Designing a minibinder against a Flavobacterium DUF4142 protein

The target is a DUF4142 domain-containing protein from Flavobacterium, and the sequence used here may be just one domain of it.

Target sequence: MASCSNQENKYTNFFYKMESAPEEPIIDFSTIDCLNESNQKAIELSSKSLRLTTDLKTLELLLKIKRDHKKINSDFKRLTNDNLIIIPKPIYNIDVSNDTIHHQKPEFVILKKLQTEIKNQITSFDIIEKKTKNNDFKLFAIQSKRILNDNNEALKTLLSS

The starting binder has 63 residues, forming two helices joined by a loop.

Starting sequence: MEIIYRIRYILQYFKYMTYTYIYNLIFDPKVDKEKLKEGFMDFKSETPKILKKAFKKLKKELQ

The site on the target mixes helix and loop. One part runs from Y11 to D33 and includes P25, I26 and F29. The other runs from N81 to N93, where a loop presents nonpolar residues such as L84, I86 and I91 beside the charged K89. All structures here, and all verdicts on whether binding rises, falls or holds, are computed rather than measured. Each design is made from, and compared with, the best one so far, called the working design.

1. Problem: What happens when the binder's second helix takes the mutation K35Q? Solution: Predicted affinity decreases sharply. Binder K35 lies against target I91 and hydrogen-bonds to target N93, whereas glutamine only grazes I91, Y92 and N93. The binder shifts, gaining a salt bridge from its E38 to target K89 but losing hydrogen bonds from its Y13 and D28. Lysine's long carbon stem and terminal amine probably let it cover a nonpolar neighbor while reaching a polar one. The starting sequence remains the working design.

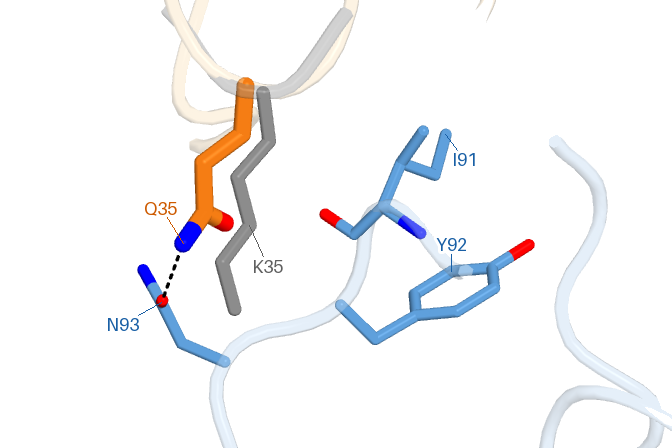
K35Q is shown near target I91, Y92 and N93, with the old side chain gray, the new one orange and target residues blue. Each close-up shows one of several predicted models, with close polar atoms joined by dashes; the text counts only contacts that most of the models share.

2. Problem: How does the binder's loop respond to V31I? Solution: The mutation is predicted to be very harmful, and it is dropped. Binder V31 nestles against target I91 and Y92, but with isoleucine no reliable complex is modelled. One extra carbon may crowd a snug fit, though there are no new contacts from which to check this.

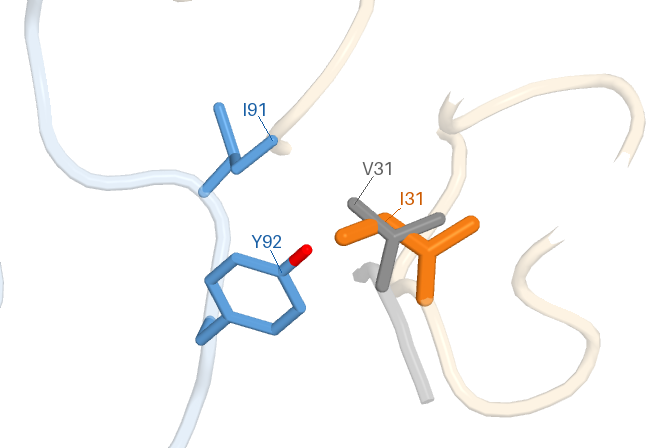
V31I is shown with target I91 and Y92.

3. Problem: What does T47R, in the second helix, do? Solution: Predicted affinity decreases, so T47 stays. Threonine and arginine alike only brush target I86. New hydrogen bonds appear elsewhere, including binder Y16 to target D33 and binder K57 to the backbone of target D82. The contacts do not explain the decline.

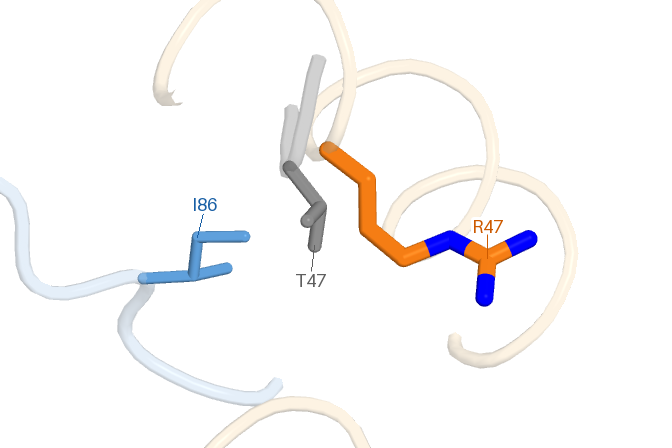
T47R is shown beside target I86.

4. Problem: How does the first helix fare with Y5R and Y13I together? Solution: A large decrease in affinity is predicted. Binder Y5 rests on target E23, while arginine finds no lasting partner. Binder Y13 covers target F29, I32 and I86 and hydrogen-bonds to the I86 backbone. Isoleucine touches target P22, F29 and I86, but has no hydroxyl for that bond. The binder moves, and its Q12 and M17 leave target F29 and P88. Either mutation could be responsible, and neither is kept.

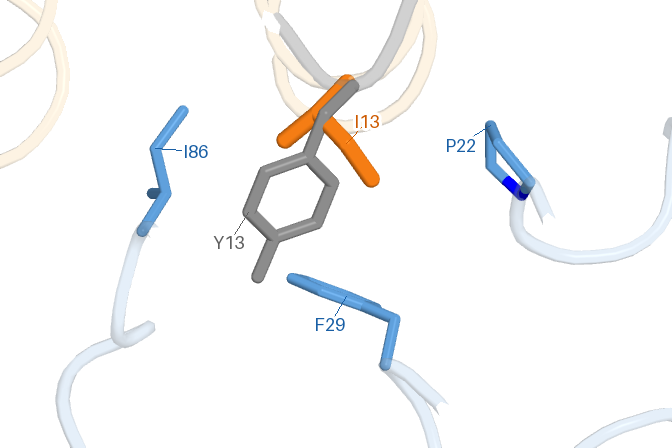
Y13I is shown with target P22, F29 and I86.

5. Problem: What follows from replacing two aspartates, through D32V in the loop and D42S in the second helix? Solution: The pair is predicted to be very harmful, and no trustworthy binding pose emerges. In the working design, binder D32 makes a backbone-to-backbone hydrogen bond with target I91 and also bonds to target N93, while binder D42 forms a salt bridge with target K89. Valine has no polar side chain and serine has no charge, so both are plausible causes. The aspartates stay.

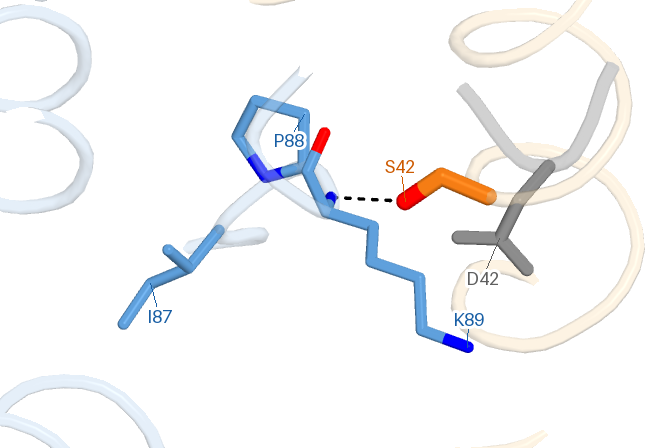
D42S is shown near target I87, P88 and K89.

6. Problem: What if two acidic residues change length, with E2D in the first helix and D42E in the second? Solution: Predicted affinity decreases, and the pair is set aside. Binder position 2 has no stable target contact in either form. At position 42, the longer glutamate loses the salt bridge and scarcely meets target K89. Binder Y13 also leaves target I86, although binder D28 gains a salt bridge with target K10. D42E is the likelier cause, suggesting that reach matters as well as charge, but it is not tested alone.

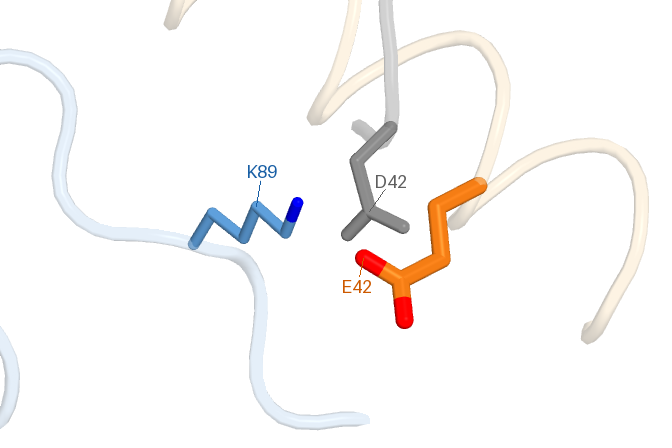
D42E is shown beside target K89.

7. Problem: What comes of combining Y13I in the first helix with I50Y in the second? Solution: Predicted affinity falls steeply. Binder Y50 extends the old isoleucine's contact with target L84 and I86 to include N81 and I85. Binder I13, however, keeps only target F29, giving up I32, I86 and the backbone hydrogen bond. Binder Q12 and E46 lose packing too. Both designs containing Y13I fare badly, which suggests the tyrosine matters, although each carries a second mutation. The working design is unchanged.

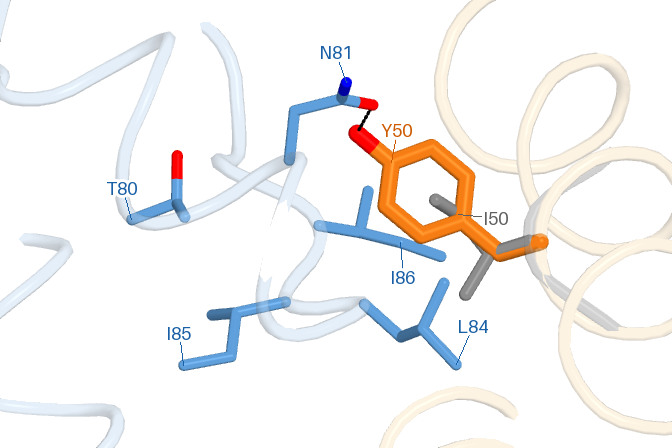
I50Y is shown with target T80, N81, L84, I85 and I86.

8. Problem: What is the effect of Y16L, in the first helix? Solution: It is predicted to be very harmful and is discarded. Binder Y16 lies against target F29 and S30, and the leucine version cannot be placed on the target with confidence. Leucine is hydrophobic too, but it probably cannot replace a broad, flat ring next to the aromatic F29.

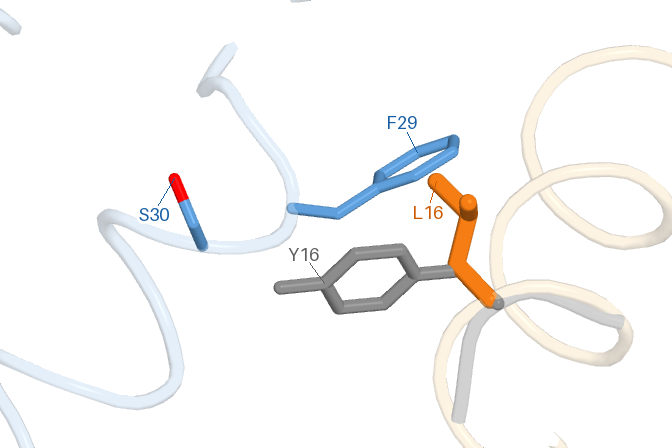
Y16L is shown with target F29 and S30.

9. Problem: How does the binder do with L11N in the first helix and E46I in the second? Solution: The prediction is a large loss of affinity, with no dependable pose. Binder L11 makes no consistent target contact, though asparagine there could weaken the helix. Binder E46 leans on target I86, presumably through its carbon stem, and a branched isoleucine may fit differently. These explanations cannot be separated, and both mutations are left behind.

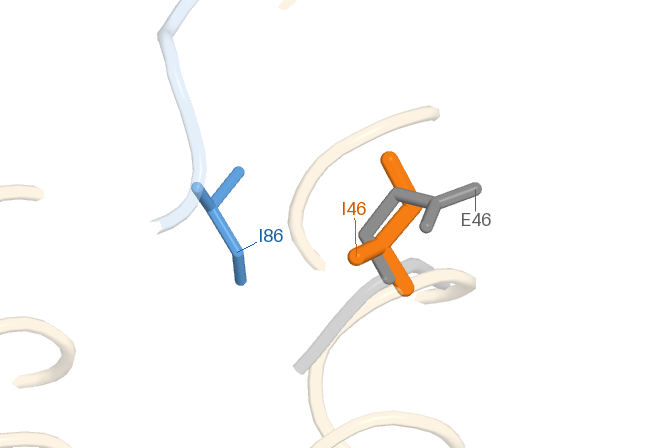
E46I is shown beside target I86.

10. Problem: What results from N24L in the first helix together with I50F in the second? Solution: Predicted affinity increases. Binder N24 sits against target I91, whereas leucine only skims target Y11, I91 and Y92. Binder F50 keeps target L84 and I86 and adds I85, so its ring plausibly covers this nonpolar stretch more fully. Binder Y13 leaves target I86 and now hydrogen-bonds to target D33. Binder K15 reaches target E19, and binder Y5 bonds to the backbone of target E24. The credit belongs to the pair, and both mutations enter the working design.

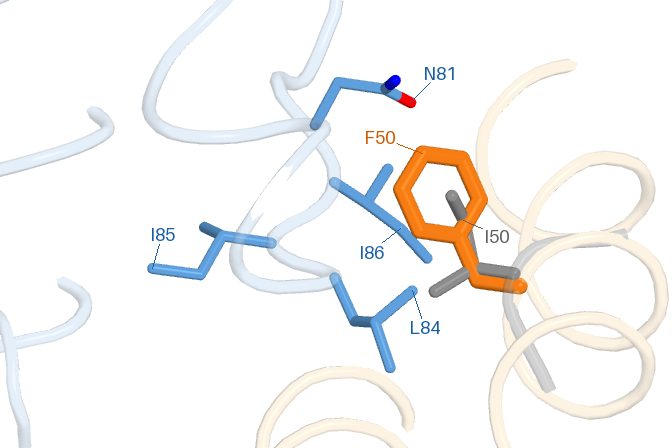
I50F is shown with target N81, L84, I85 and I86.

11. Problem: What does R6Q, early in the first helix, do to this new working design? Solution: The mutation is predicted to be helpful. Binder R6 lies against target I26, while glutamine settles against target L84, which binder F50 also touches. Binder K35 loses some packing on target N93. A shorter, uncharged side chain may sit more comfortably at the edge of this nonpolar patch. R6Q is carried forward with N24L and I50F.

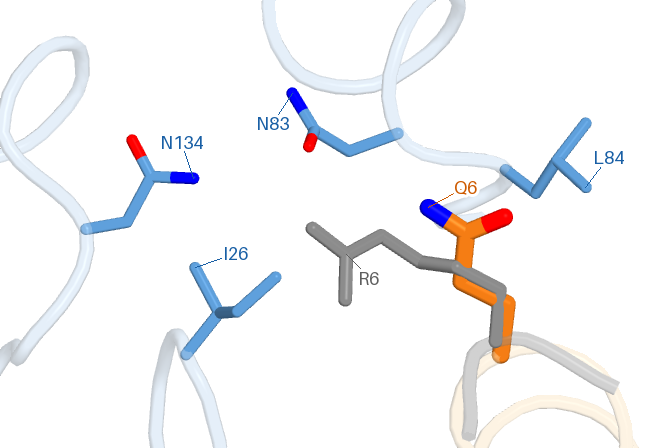
R6Q is shown with target I26, N83, L84 and N134.

12. Problem: How does Y9L, one helical turn further along, compare? Solution: Predicted affinity decreases, so Y9 is retained. Binder Y9 spans target P25, F29 and I85 and hydrogen-bonds to the backbone of target I27. Leucine reaches only target E23 and P25. The tyrosine appears to do two jobs, with its ring linking both parts of the site and its hydroxyl supplying a polar anchor.

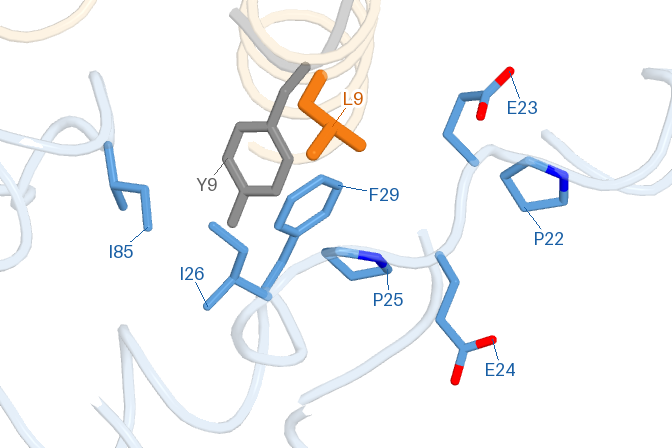
Y9L is shown among target residues including E23, P25, F29 and I85.

13. Problem: What happens when Y16F removes a hydroxyl from the binder's first helix? Solution: The change is predicted to be harmful and is not adopted. In the current working design, binder Y16 contacts target F29 and the target's own Y16. Phenylalanine keeps only F29. No hydrogen bond is seen to break, so the hydroxyl may simply add reach. The penalty is milder than that of leucine in the starting design, consistent with the ring doing part of the work.

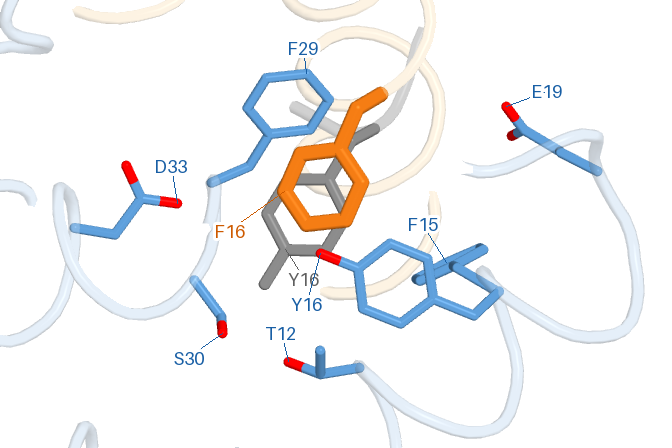
Y16F is shown among target residues including Y16, F29, S30 and D33.

14. Problem: What do E46M and A54W do together in the second helix? Solution: Predicted affinity drops sharply, and the modelled complex is too uncertain to read. Binder E46 had rested on target I86, and binder A54 had only just reached target L84. Tryptophan may be too bulky for the alanine's place. This is also the second poor design to replace E46 with a nonpolar residue, though neither isolates that change. Both mutations are dropped.

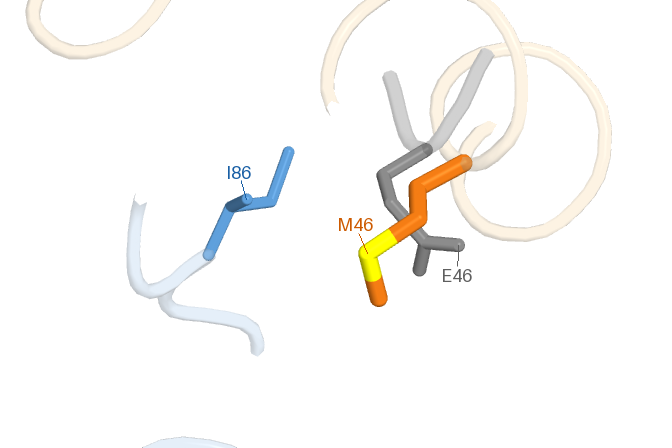
E46M is shown beside target I86.

15. Problem: How does K35N fare at the start of the second helix? Solution: It is predicted to be very harmful, and K35 stays. Asparagine preserves the hydrogen bond to target N93 but loses lysine's packing on target I91. Binder D32 also loses its backbone hydrogen bond with I91. Together with K35Q, this suggests that a polar tip is insufficient, and that lysine's long stem helps hold this end of the interface in place.

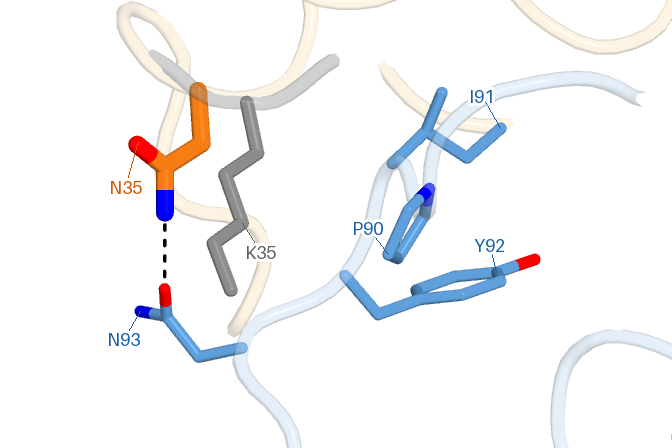
K35N is shown with target P90, I91, Y92 and N93.

16. Problem: What is the outcome of F50Y with K57N, both in the second helix? Solution: Predicted affinity decreases greatly. Binder Y50 touches target L84, I85 and I86, just as phenylalanine does. Binder K57 grazes target D82 and L84, and asparagine grazes only L84. Binder K53 loses its hydrogen bond to target N81, while binder Y16 gains contact with target F15. A hydroxyl may be unwelcome on the nonpolar patch, but these modest changes do not clearly explain so large a loss. Neither mutation is kept.

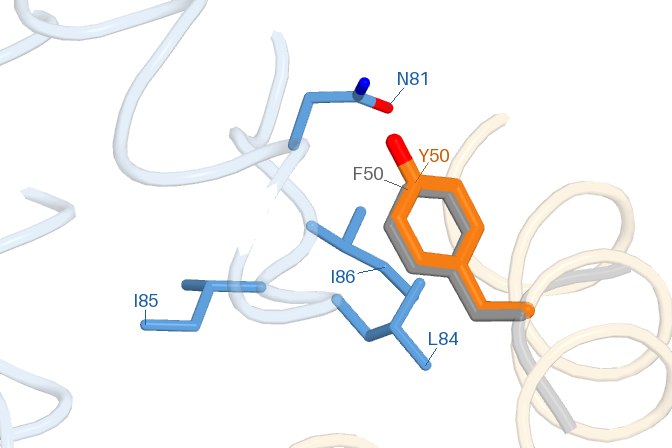
F50Y is shown with target N81, L84, I85 and I86.

17. Problem: What happens with Y16L in the first helix and F50M in the second? Solution: A large decrease in affinity is predicted. Binder L16 still touches target Y16 and F29 and adds E19, while binder M50 holds target L84 and I86 but loses I85. Binder Q12 leaves target F29, and binder Y13 loses target I32 and D33. New contacts from binder D28 and L36 evidently do not compensate. Y16L fares badly alone in design 8, so the share due to F50M is unclear. The working design stands.

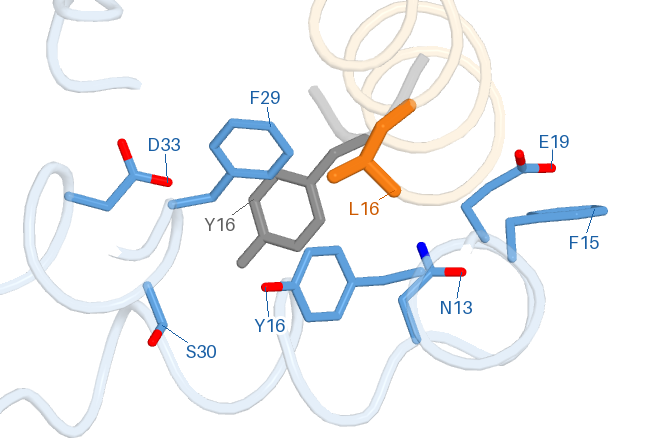
Y16L is shown among target residues including Y16, E19, F29 and D33.

The best design overall is design 11, which carries R6Q, N24L and I50F. Its predicted affinity is far higher than that of the start, and its interface is modelled with confidence.

Final sequence: MEIIYQIRYILQYFKYMTYTYIYLLIFDPKVDKEKLKEGFMDFKSETPKFLKKAFKKLKKELQ

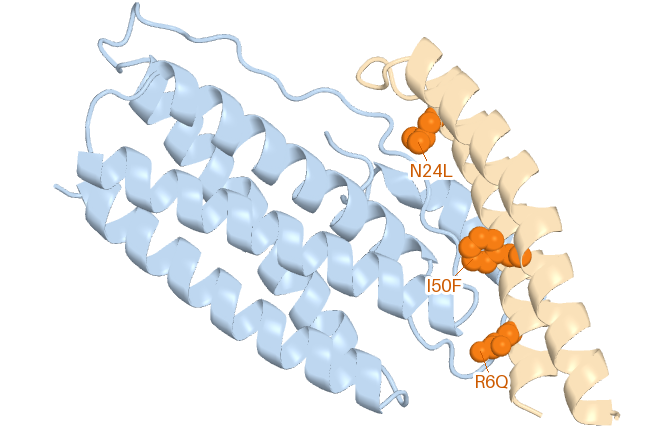
The final complex is shown with the target pale blue, the binder pale orange and the side chains that differ from the start as orange spheres.

Around target F29, the predictions favor tyrosines on the binder's first helix. Binder Y9 combines packing with a hydrogen bond to the target I27 backbone, and binder Y16 outperforms both leucine and phenylalanine. Binder Y13, which reaches target I32 and D33, also looks worth keeping, on less direct evidence.

Over target L84 to I86, they favor glutamine over arginine at binder position 6, and phenylalanine at position 50 in company with L24. Tyrosine or methionine at 50, nonpolar replacements for E46 and tryptophan at 54 appear only in poorly predicted pairs, so they call for caution. Arginine at 47 is disfavored on its own.

Along target K89 to N93, the predictions favor a precise fit: binder V31 against target I91 and Y92, the long binder K35 across I91 and N93, and probably the short acids D32 and D42 for the hydrogen bonds and the K89 salt bridge. Even conservative substitutions are best avoided here, since a change as small as one added carbon can greatly reduce predicted affinity.